User: The target is a cysteine hydrolase from Mesoaciditogaceae, possibly a single domain of it.

Target sequence: MVNEMLSLLIVVDMQNDFVTKGGALYFESAERVKPVVKDIVSDRMSKAFDLIFTKDWHKPDDLEFNLFPPHCIEGSYGSELFDDLKAMVNDFAGAKFVFKRRFSAFYGTDFDRILQNLSPKTVEICGVDTNICVMYTVEELRNRDYDVIVYEDGTGSYDDGLHSFAISQMRDVLGCKIKRWR

Starting minibinder: HEGLTPKQRVVAEATDRLGQAVRDGRATPMRRFPWVGYIEARLEEAAAAGDDTRALRRTFERVVRDIDEALARQ

How does the binder sit?

Advisor: Every structure and effect here is computed, not measured. The binder's second helix lies across target loops and a short helical stretch. Binder M30, F33, P34, W35 and Y38 pack against a largely nonpolar patch formed by target A24, F68, P69 and Y158. Binder R31, W35 and R42, with R17 from the first helix, hydrogen-bond to the backbone of target N66, L67, G22 and F65, respectively.

User: Take this as the template, the best design so far. Would R to N at position 31 with Y to I at position 38 disrupt binding?

Advisor: Yes, predicted binding is disrupted. In the template, R31 bonds to target N66 and Y38 rests on target A24 and P69. Shorter side chains may not reach, but this mutant has no reliable pose to inspect.

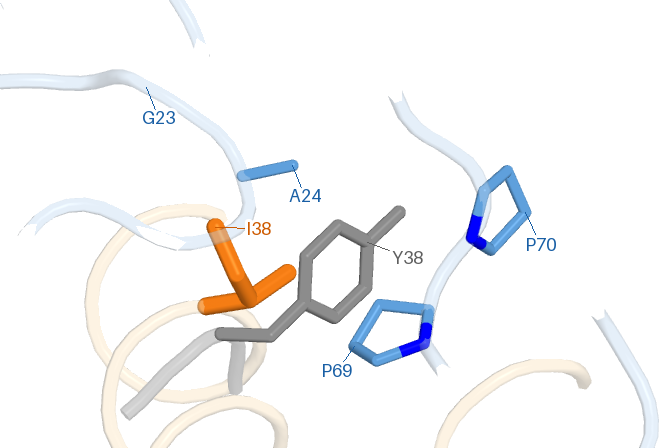
Y to I at binder position 38 near target A24, P69 and P70, with the old side chain gray, the new one orange and target residues blue. Only one of the repeated predictions is pictured each time, with dashes for its possible hydrogen bonds; the text goes by what most predictions agree on, which may be fewer bonds.

User: How would you describe the impact of F to A at position 33 with Y to Q at position 38?

Advisor: Negative, most likely, in the prediction. The replacements remove the rings that meet target Y158, A24 and P69. The mutant's placement is uncertain, and either loss could be responsible.

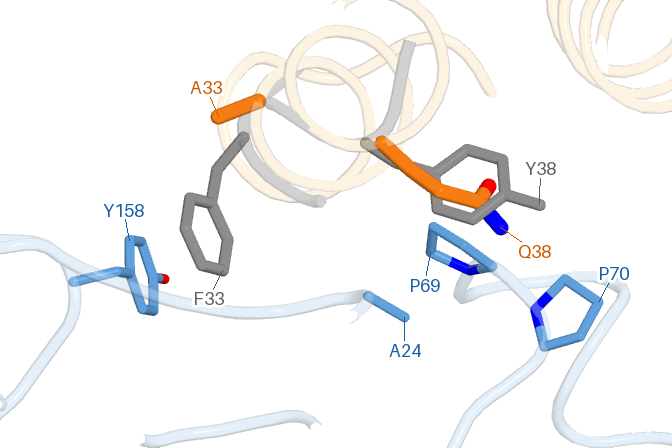
F to A at position 33 and Y to Q at position 38, near target A24, P69 and Y158.

User: Would R to Q at position 31 with W to P at position 35 make it bind any differently?

Advisor: Yes, it is predicted to bind more weakly, with no dependable pose. Proline cannot supply W35's hydrogen bond to target L67 or its broad cover of F68 and P69, and may bend the helix. Glutamine might also fall short of target N66.

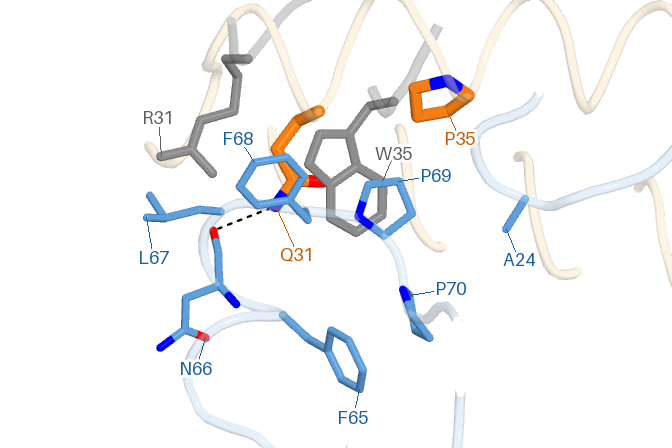
R to Q at position 31 and W to P at position 35, near target N66, L67, F68 and P69.

User: Does P to L at position 34 with Y to K at position 38 tend to improve or spoil binding?

Advisor: It tends to spoil predicted binding. P34 touches target F68 and P69, beside Y38. Leucine keeps nonpolar character while lysine introduces charge, but the mutant's position is unresolved and their effects cannot be separated.

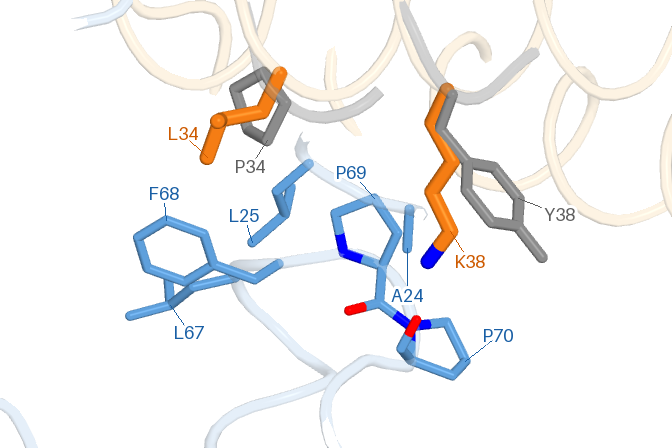
P to L at position 34 and Y to K at position 38, overlaid on the template's pose near target A24, F68 and P69.

User: Would Y to W at position 38 with E to H at position 45 help or hurt?

Advisor: Hurt, by prediction, leaving no convincing pose. E45 only grazes target G22, so suspicion falls on the larger ring, which may not fit against target A24 and P69.

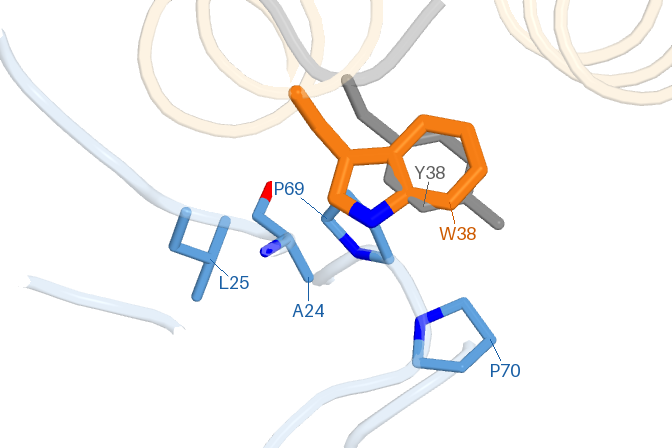
Y to W at position 38, near target A24, L25, P69 and P70.

User: Would Y to M at position 38 with E to Q at position 45 disrupt binding?

Advisor: Yes, modelled binding suffers, and the pose is again uncertain. Methionine is nonpolar but flexible, perhaps a poor substitute for a flat ring against target P69. The starting design remains the template.

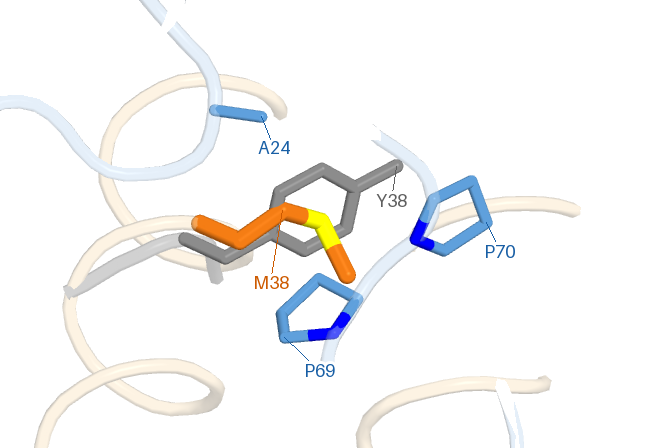
Y to M at position 38, near target A24, P69 and P70.

User: What is the impact of P to L at position 34 with E to D at position 45?

Advisor: Strongly positive, the prediction says. L34 keeps proline's contacts with target F68 and P69 and extends to L25 and Y158, while binder M30 picks up target L67. D45 makes no lasting contact, so fuller nonpolar packing by leucine is the likelier cause. That also casts suspicion on the lysine paired with it earlier. This mutant becomes the template.

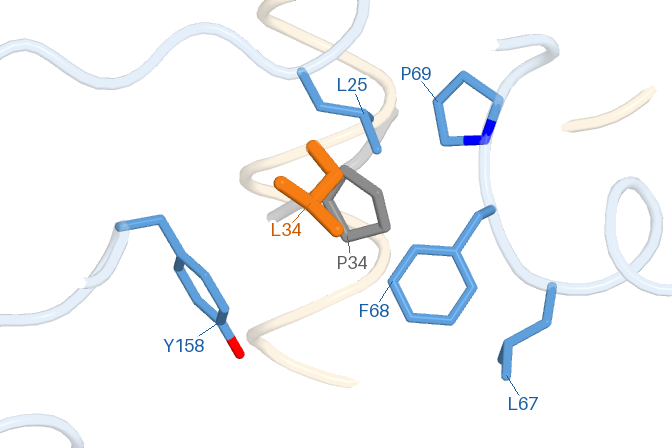
P to L at position 34, near target L25, F68, P69 and Y158.

User: Would Y to G at position 38 with R to I at position 42 bind differently from this template?

Advisor: Yes, far more weakly in the prediction, with no trustworthy placement. Glycine removes the ring that now lies on target A24, P69 and P70, and isoleucine's side chain cannot make R42's hydrogen bond to target G22.

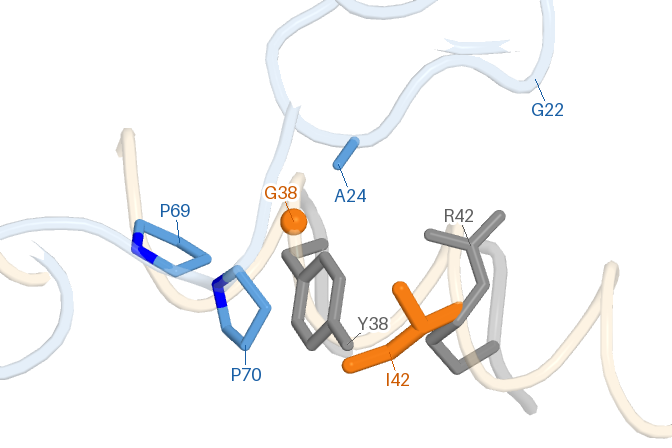
Y to G at position 38 and R to I at position 42, near target G22, A24, P69 and P70.

User: Does R to K at position 31 with R to Y at position 42 improve or spoil binding?

Advisor: It is expected to spoil it badly, and no clear pose emerges. These arginines bond to the backbone of target N66 and G22, and R31 also leans on L67. Lysine keeps the charge, but neither replacement has arginine's broad hydrogen-bonding tip, which may matter at either site.

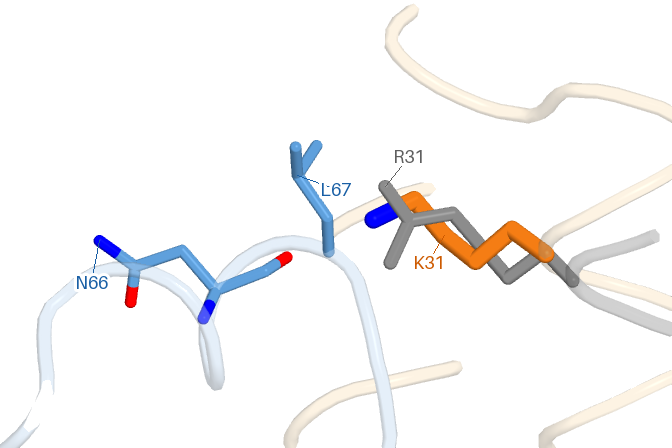
R to K at position 31, near target N66 and L67.

User: Would R to K at position 17 with Y to I at position 38 help or hurt?

Advisor: Hurt greatly, as modelled. Template R17 bonds to target N66 and the backbone of F65. The mutant cannot be placed reliably, and with Y38's ring also gone, the cost of lysine itself is unknown.

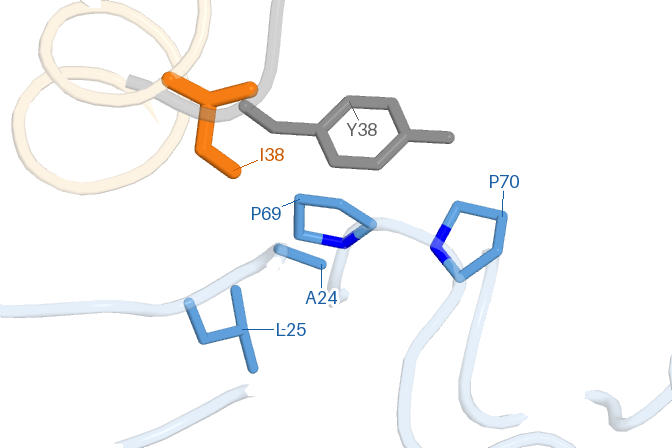
Y to I at position 38, near target A24, L25, P69 and P70.

User: Would F to Y at position 33 with L to G at position 34 disrupt binding?

Advisor: Yes, predicted binding weakens. Y33 keeps target Y158, adds packing on L25 and F27, and bonds to L25's backbone. But G34 only brushes target A24, L25 and P69. Binder M30 and W35 lose their packing on target L67, although W35 gains P70 and binder A41 gains G22. The space left by leucine probably outweighs the additions.

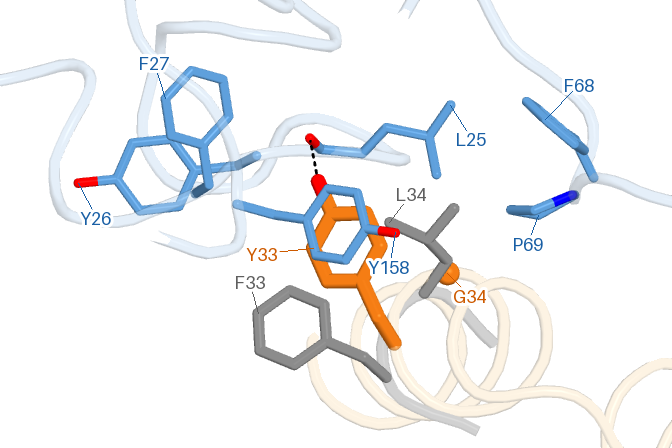
F to Y at position 33 and L to G at position 34, near target L25, F27, F68 and Y158.

User: How would you describe the impact of R to L at position 26 with L to P at position 34?

Advisor: Strongly negative, according to the prediction. Position 34 retreats to target P69 alone. Binder R31 loses its bond to target N66, and M30 trades target L67 for I132. Loop residue R26 only skims target N66 and L26 has no stable contact, so the return to proline probably matters more.

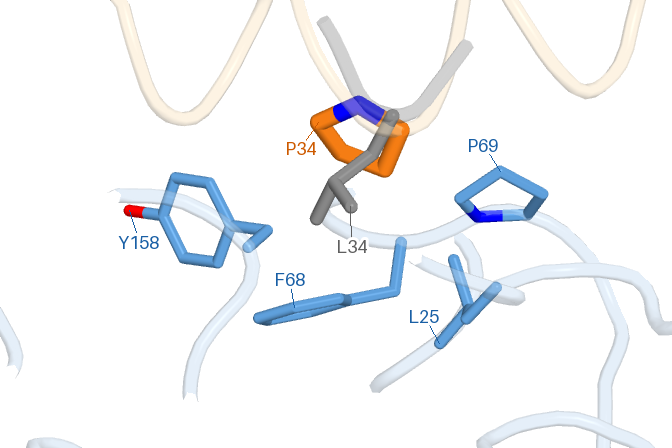
L to P at position 34, near target L25, F68, P69 and Y158.

User: Would L to F at position 34 with E to D at position 44 change binding?

Advisor: Yes, it is predicted to bind far more strongly. F34 meets the same target residues as leucine: L25, F68, P69 and Y158. Binder F33 gains target F27, and A41 gains G22. Position 44 makes no lasting contact before or after, which suggests that the ring fills this aromatic-lined hollow better. This mutant is the new template.

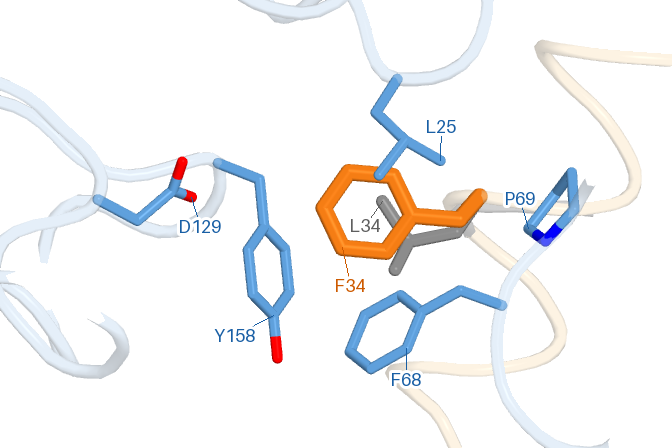
L to F at position 34, near target L25, F68, P69 and Y158.

User: Does F to V at position 33 with F to W at position 34 tend to improve or spoil binding?

Advisor: It spoils predicted binding severely. V33 keeps target Y158 but loses F27, and binder M30 comes off Y158. W34 retains phenylalanine's partners, so the contacts do not show whether its extra bulk contributes.

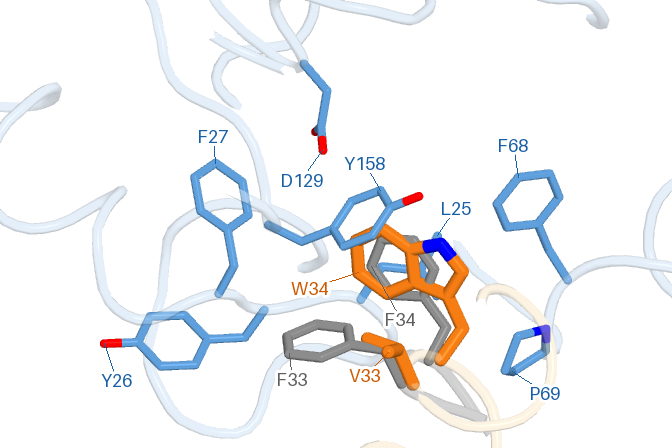
F to V at position 33 and F to W at position 34, near target L25, F27, F68 and Y158.

User: Would F to V at position 34 with Y to I at position 38 help or hurt?

Advisor: Hurt substantially, the prediction indicates, and the pose is undetermined. Both rings flanking target P69 give way to smaller, branched side chains that probably cover the patch poorly and suit a helix less well.

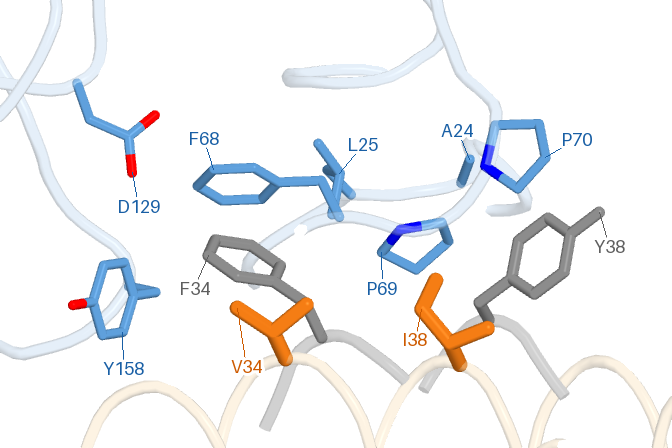
F to V at position 34 and Y to I at position 38, near target A24, L25, F68, P69 and Y158.

User: Would R to N at position 31 with F to V at position 33 disrupt binding?

Advisor: Yes, computed binding drops sharply. N31 loses the bond to target N66 and hardly reaches L67. V33 again loses target F27, and binder M30 again leaves Y158. That repetition implicates valine, though asparagine may add to the loss.

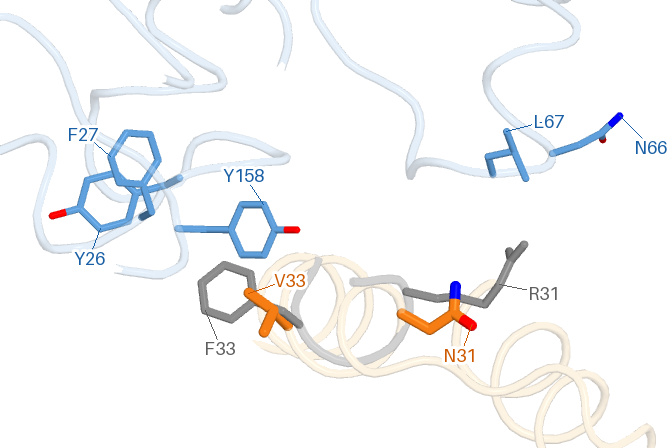
R to N at position 31 and F to V at position 33, near target F27, N66, L67 and Y158.

User: Which design is best overall?

Advisor: The one carrying P to F at position 34, reached through leucine, and E to D at positions 44 and 45. Its modelled interface is confident, and its predicted binding far exceeds the starting design's.

Final sequence: HEGLTPKQRVVAEATDRLGQAVRDGRATPMRRFFWVGYIEARLDDAAAAGDDTRALRRTFERVVRDIDEALARQ

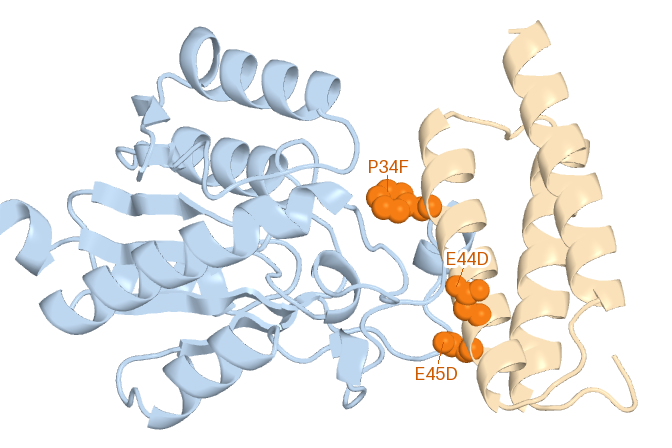
The final complex, with the target pale blue, the binder pale orange and side chains that differ from the start as orange spheres.

User: What does this target want from a binder?

Advisor: The predictions favor an aromatic helix face bordered by hydrogen bonds to the target's backbone. Binder position 34 prefers a large nonpolar side chain against target L25, F68, P69 and Y158, with phenylalanine ahead of leucine and leucine ahead of proline. Around it, they favor keeping binder F33 on target F27 and Y158, M30 on F68 and Y158, W35 on L67, F68 and P69, and Y38 on A24, P69 and P70. Binder R17, R31 and R42 provide long donors for the backbone of target F65, N66 and G22.

They disfavor shrinking positions 33 or 34, putting proline at 35, or exchanging those arginines, and every mutant lacking Y38 loses its reliable pose. Since replacements come in pairs, each individual preference remains an inference.